The target was a MoaD/ThiS family protein from Gammaproteobacteria.

Target sequence: MPKVKITSNLHRFFPILADDNLNLAGQSVSEVIQNIEKLAPGFTNYIMDERGAVRRHVVICIDEEFIVDRKNLSDKITEANTLYVFQALTGG

Starting nanobody, numbered sequentially: QVQLQESGGGLVQPGGSLRLSCAASGDTSSLLFMGWYRQSPGKQRELVATIGRKGSTEHVYSVKGRFTISRENAKNAWYLQMNSLKPEDTGVYYCHAVDRRMRESWGQGTQVTVSS

Every structure and binding outcome described here came from computation, not experiment.

Trial 1 combined F33A, R53K and E58Y, and computationally the binder compared very unfavorably with the incumbent, the best design so far. In CDR1, F33 had rested against target C61, Y84 and F86, whereas alanine reached only F66 and F86. In CDR2, K53 gained a salt bridge to target E64 and Y58 reached target R70, but these additions probably could not offset the missing phenyl ring.

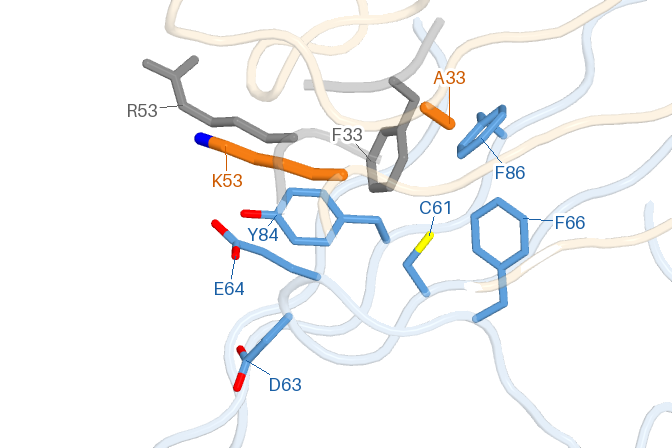
F33A and R53K near target C61, E64, F66, Y84 and F86, with old side chains gray, new ones orange and target residues blue. The close-ups each come from a single predicted structure, whose polar contacts are dashed; the text counts only contacts that most of the models share.

In trial 2, with R53K and R101E included, the binder was predicted to outbind the incumbent. R53 had only grazed target E64, but lysine formed a salt bridge with it. In CDR3, the previously unengaged position 101 paired its new glutamate with target K5. Complementary charge plausibly helped at either site, and both edits were carried forward.

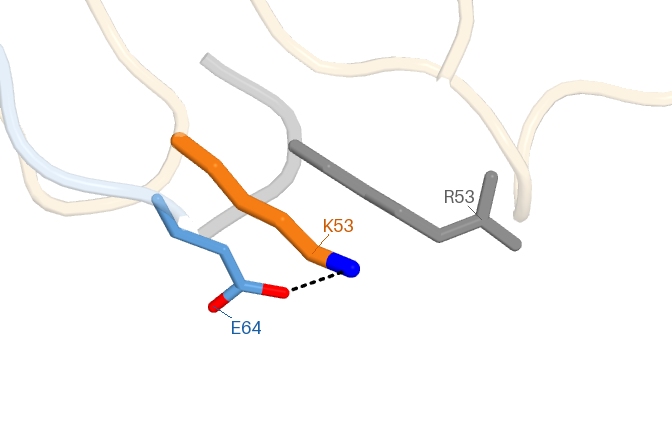
R53K beside target E64.

Carrying K53Y, K54H, S56L and R100W, the trial 3 binder was expected to attach less firmly. The pose shifted, and although H54 and the L56 backbone hydrogen-bonded to target E64, the salt bridges from K53 and R100 disappeared. Neutral partners seemed a poor substitute for positive charge around this glutamate.

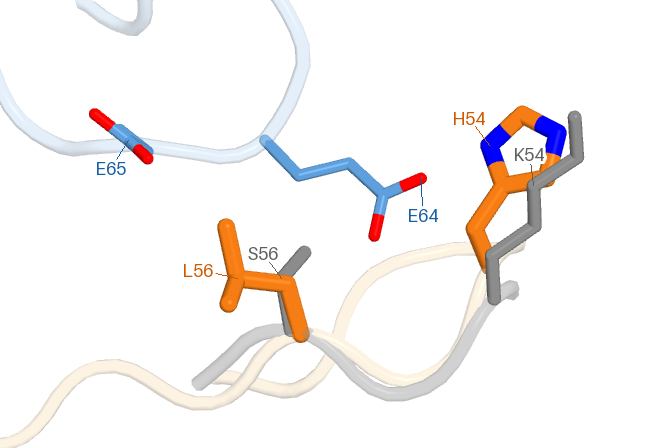
K54H and S56L near target E64 and E65, with the old binder laid onto the new pose.

Trial 4 introduced K53T, T57Y, V98Y and E104F and gave a large loss of predicted affinity. No reliable binding mode emerged. Threonine removed the charge facing target E64, and aromatic rings at 98 and 104 may have crowded target F86, but the cause could not be located.

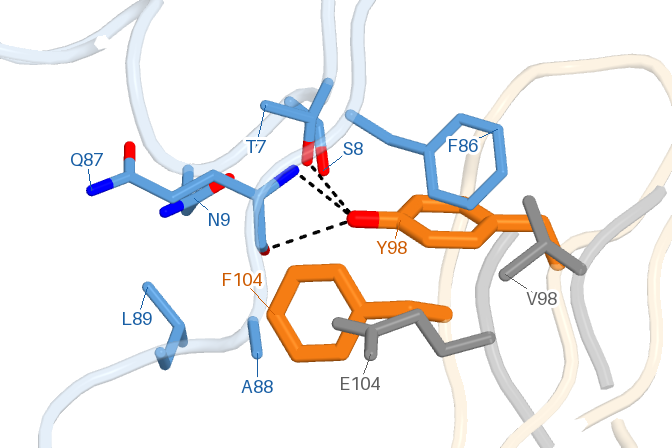
E104F and V98Y near target T7, F86, Q87, A88 and L89.

In trial 5, F33L and V98Y weakened modelled binding. Leucine kept the phenylalanine's contacts with target V59, F66 and F86 but lost C61. Y98 added hydrogen bonds to target T7 and the Q87 backbone, while the binder's H96 and E104 lost hold of F86. The new bonds apparently did not repay the disturbed packing.

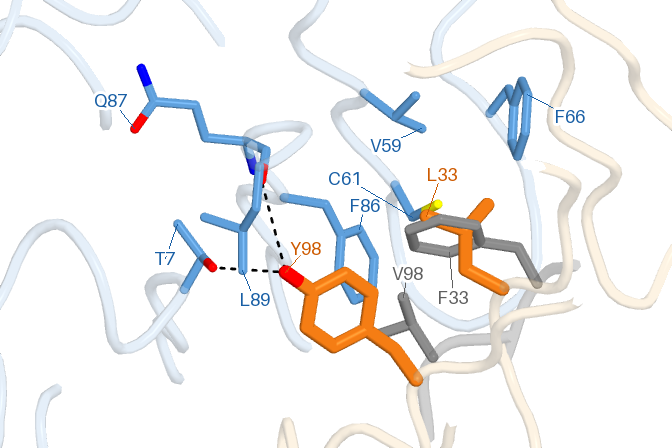
F33L and V98Y near target T7, V59, C61, F66, F86 and Q87.

With L32F, E58Q and R100K engineered into the binder in trial 6, the target was predicted to find it a far looser partner. L32 had lain against target E64 and Y84, E58 against F66, and R100 had bonded to K5 and E64. The new complex could not be placed with confidence, so contacts offered no explanation.

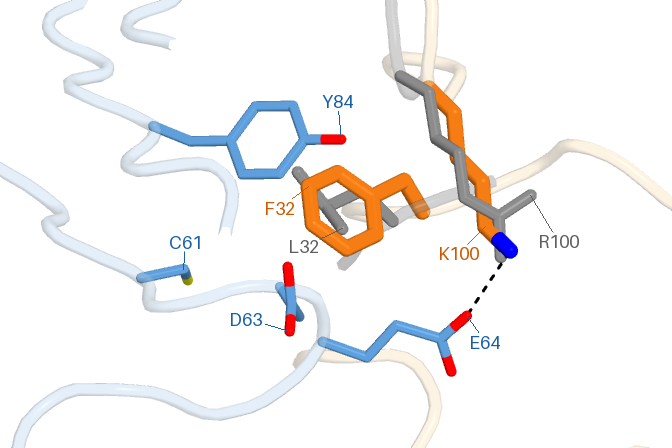
L32F and R100K near target C61, D63, E64 and Y84.

Computationally, the trial 7 binder, carrying T50M and K54H, compared unfavorably with the incumbent. Methionine extended the CDR2 contact with target F66 to V59, and histidine added a hydrogen bond to target E64. The binder's M102 lost touch with target I6, but the otherwise richer contacts did not explain the decline.

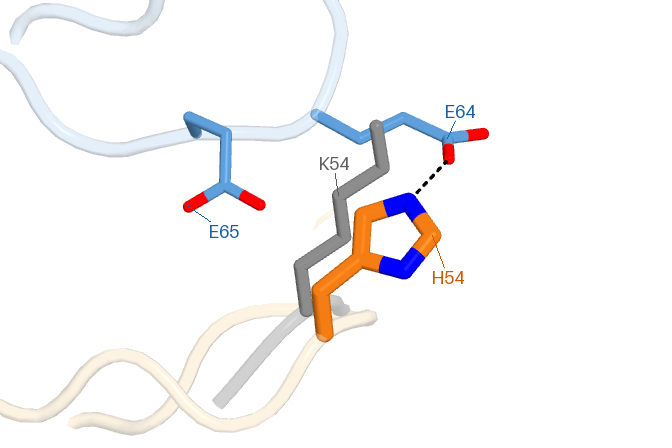
K54H beside target E64 and E65.

With F33G and I51V in trial 8, the binder was expected to underperform the incumbent by a wide margin, and its placement became uncertain. I51 had merely brushed target F66, whereas F33 had spanned target V59, C61, F66 and F86. Stripping the ring from this hydrophobic patch was the likelier cause.

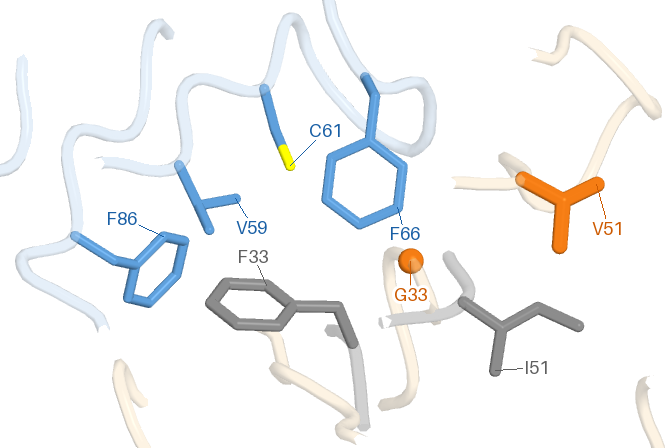
F33G and I51V near target V59, C61, F66 and F86.

Carrying G52A, K54G, R100K and M102L, the trial 9 binder was predicted to attach more firmly. The alanine methyl met target E65 and F66, G54 formed a main-chain hydrogen bond with the backbone of target E64, and the binder's S56 gained hydrogen bonds to E65. Glycine may have let CDR2 settle closer to this acidic loop. K100 preserved the arginine's bonds to target K5 and E64 and added contact with Y84, while L102 kept the methionine's contacts except target T7. All four edits were retained, their separate contributions unresolved.

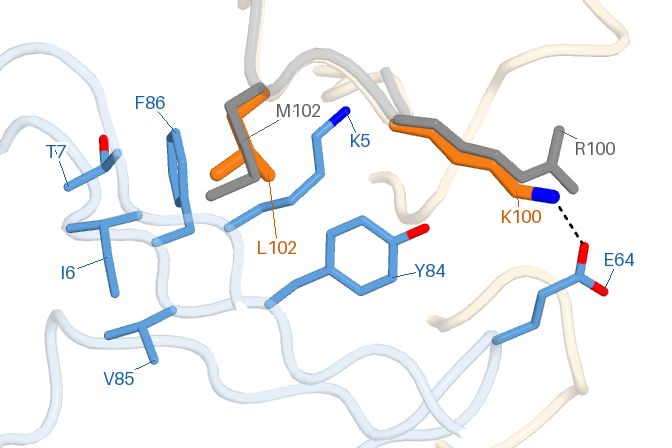
M102L and R100K near target K5, I6, T7, E64, Y84 and F86.

Trial 10, with F33Y and L102M, brought a loss of predicted affinity. Tyrosine reached target A88, but the binder's H96 and E104 slipped off target F86. Methionine regained target T7 while giving up K5 and I6. A hydroxyl may have suited the hydrophobic patch poorly, although the reversion at 102 could equally have been responsible.

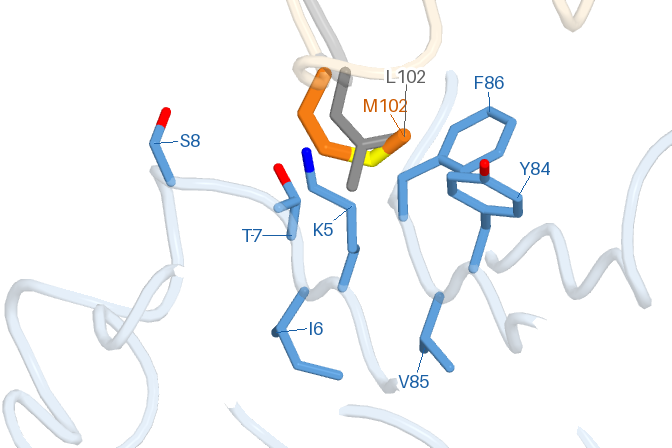
L102M near target K5, I6, T7, Y84 and F86.

G54N and K100R weakened computed binding in trial 11. Arginine kept the bonds to target K5 and E64 but lost Y84. Asparagine kept the backbone bond to E64 and itself touched target E65, while the binder's A52 lost that contact and S56 lost its hydrogen bonds there. A side chain at 54 appeared to displace its neighbors.

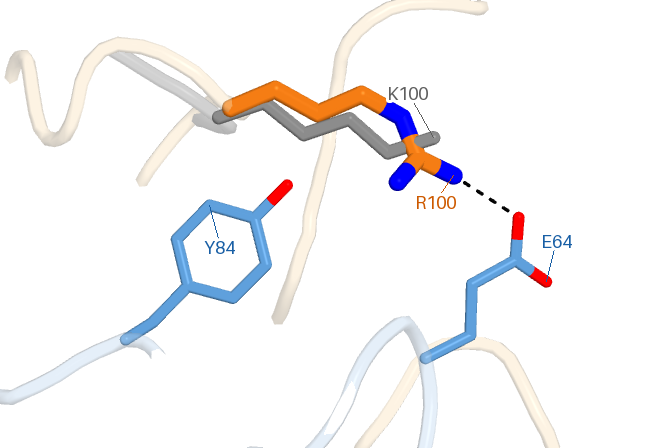
K100R near target E64 and Y84.

When T28I, M34K and E58Y were built in for trial 12, the target was predicted to find the binder a tighter partner. Neither CDR1 position made lasting contact before or after. E58 had touched only target F66, whereas tyrosine lay against V59, F66 and R70 and hydrogen-bonded to R70 and the target's R56 backbone. A ring with a polar tip suited this mixed surface and was the probable source of the gain, which suggested that E58Y had not been the liability in trial 1. All three edits entered the incumbent.

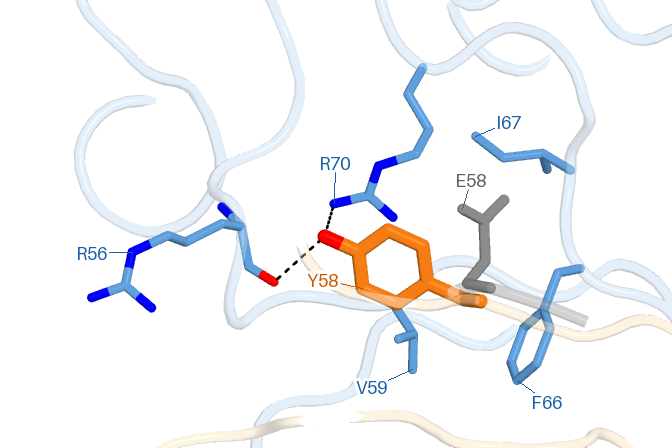
E58Y near target R56, V59, F66 and R70.

Computationally, the trial 13 binder, with A52G, K53R, G54K and V98A, fell far short of the incumbent. R53 maintained the salt bridge to target E64, but G52 scarcely reached target F66, K54 lost the backbone bond to E64, and A98 left target F86. The binder's S56 also loosened from target E65, suggesting that the close fit of CDR2 had been undone.

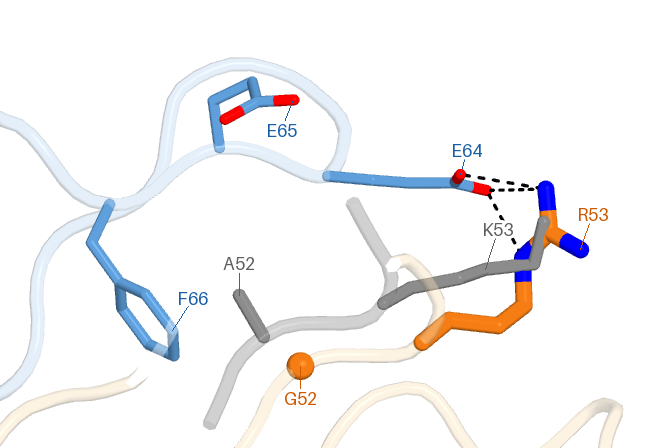
A52G and K53R near target E64, E65 and F66.

With G55K and Y58A in trial 14, the binder was expected to underperform the incumbent. Lysine, like the glycine before it, only skirted target E64 and E65, so its charge found no partner. Alanine retained target F66 but gave up V59, R70 and the tyrosine's hydrogen bonds, the likelier cost.

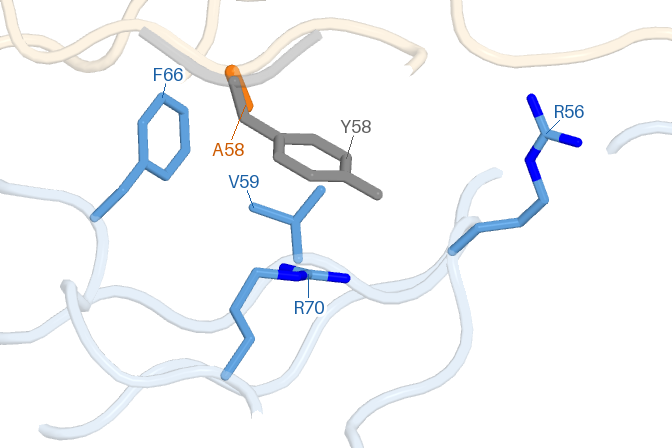
Y58A near target R56, V59, F66 and R70.

Carrying G54S and Y58L, the trial 15 binder was modelled as attaching far less firmly. Leucine touched only target F66 and had no polar tip to offer R56 or R70. Serine added hydrogen bonds to target E64 and E65, but the binder's A52 and S56 lost contacts with E65, much as they had with asparagine at 54.

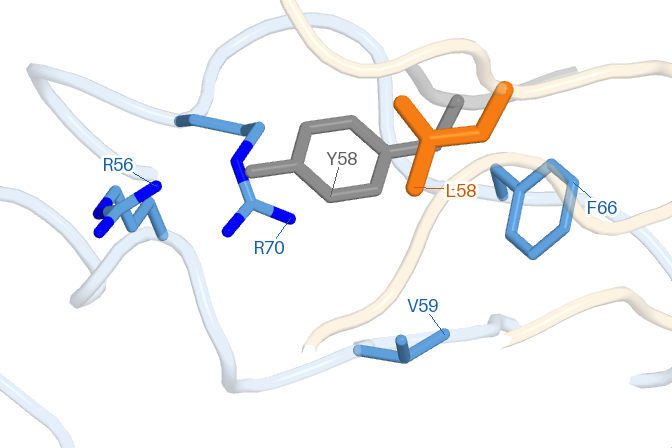
Y58L near target R56, V59, F66 and R70.

Trial 16 paired G54S with Y58H and produced a large loss of predicted affinity. Histidine reached target F66 and R70 but made none of the tyrosine's hydrogen bonds, perhaps because it was too short. Serine again bonded to target E64 and E65 while neighboring CDR2 contacts eroded, so either edit could have contributed.

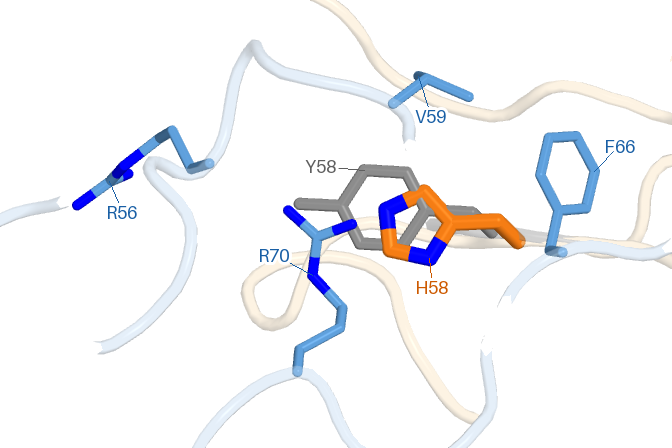
Y58H near target R56, V59, F66 and R70.

In trial 17, T50W and H96Y greatly weakened modelled binding. Tryptophan added target V59 to the threonine's contact with F66, but Y96 in CDR3 only grazed target F86, against which histidine had rested. The binder's F33, Y37 and R45 lost target C61, A88 and T90 respectively, as though the added bulk had wedged the surfaces apart.

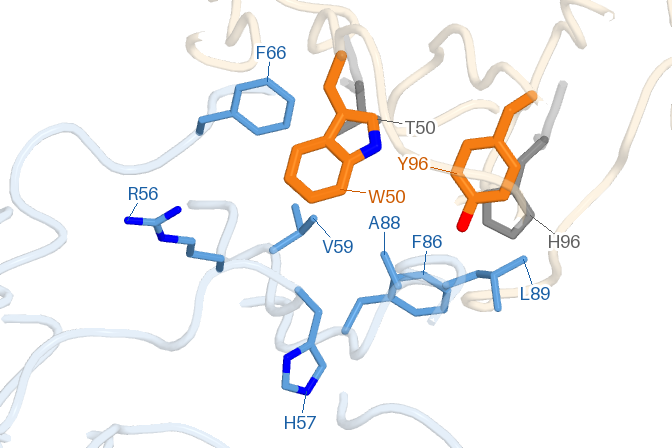
T50W and H96Y near target V59, F66, F86 and A88.

With V98A and K100R installed in trial 18, the target was predicted to find the binder an essentially unchanged partner, and the incumbent stood. Alanine still touched target F86, and arginine preserved the E64 salt bridge and the backbone hydrogen bond to target K5. This tolerance pointed to G54N as the likelier liability in trial 11, and to the CDR2 edits in trial 13.

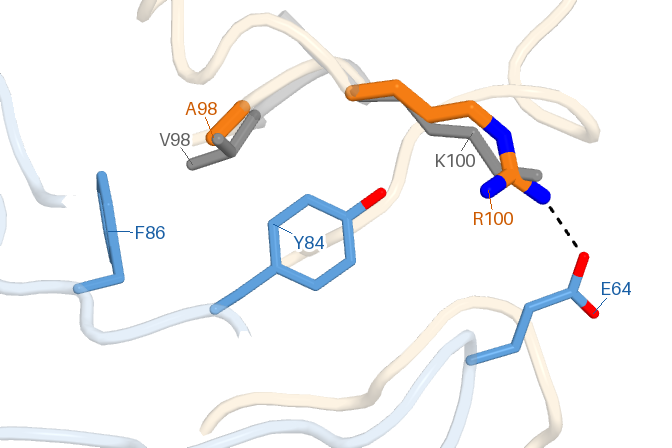
K100R and V98A near target E64, Y84 and F86.

The best design overall was that of trial 12, with predicted binding far better than the starting nanobody's and a confidently modelled interface. It carried T28I, M34K, G52A, R53K, K54G, E58Y, R100K, R101E and M102L, although the E101 salt bridge was no longer among its contacts.

Final sequence: QVQLQESGGGLVQPGGSLRLSCAASGDISSLLFKGWYRQSPGKQRELVATIAKGGSTYHVYSVKGRFTISRENAKNAWYLQMNSLKPEDTGVYYCHAVDKELRESWGQGTQVTVSS

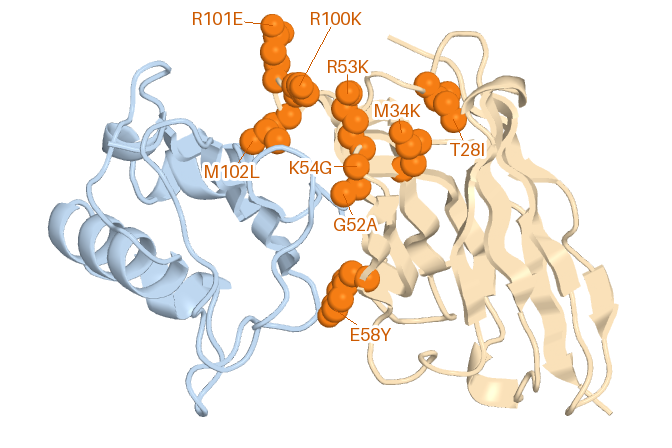
The final complex, with the target pale blue, the binder pale orange and side chains differing from the start as orange spheres.

The predictions favored a binder that covered the target's hydrophobic patch of V59, C61, F66 and F86 with phenylalanine at 33, supported by H96, a small nonpolar residue at 98 and leucine at 102. Beside that patch they favored tyrosine at 58, long enough to lie against target F66 while hydrogen-bonding to R56 and R70. The target's acidic E64 and E65 loop was best served by positive charges at binder positions 53 and 100, with either lysine or arginine at 100, and by a compact CDR2 with alanine at 52, glycine at 54 and serine at 56. Framework residues Y37, R45, E46, L47 and W106, together with E104 in CDR3, completed the interface around target R56, H57 and A88 to T90.

Because edits always came in groups, these preferences remained inferences. The predictions argued against replacing F33 or Y58, removing the positive charges facing target E64, restoring a side chain at 54, and adding bulk at 50, 96 or 98, where new contacts tended to come at the expense of existing ones.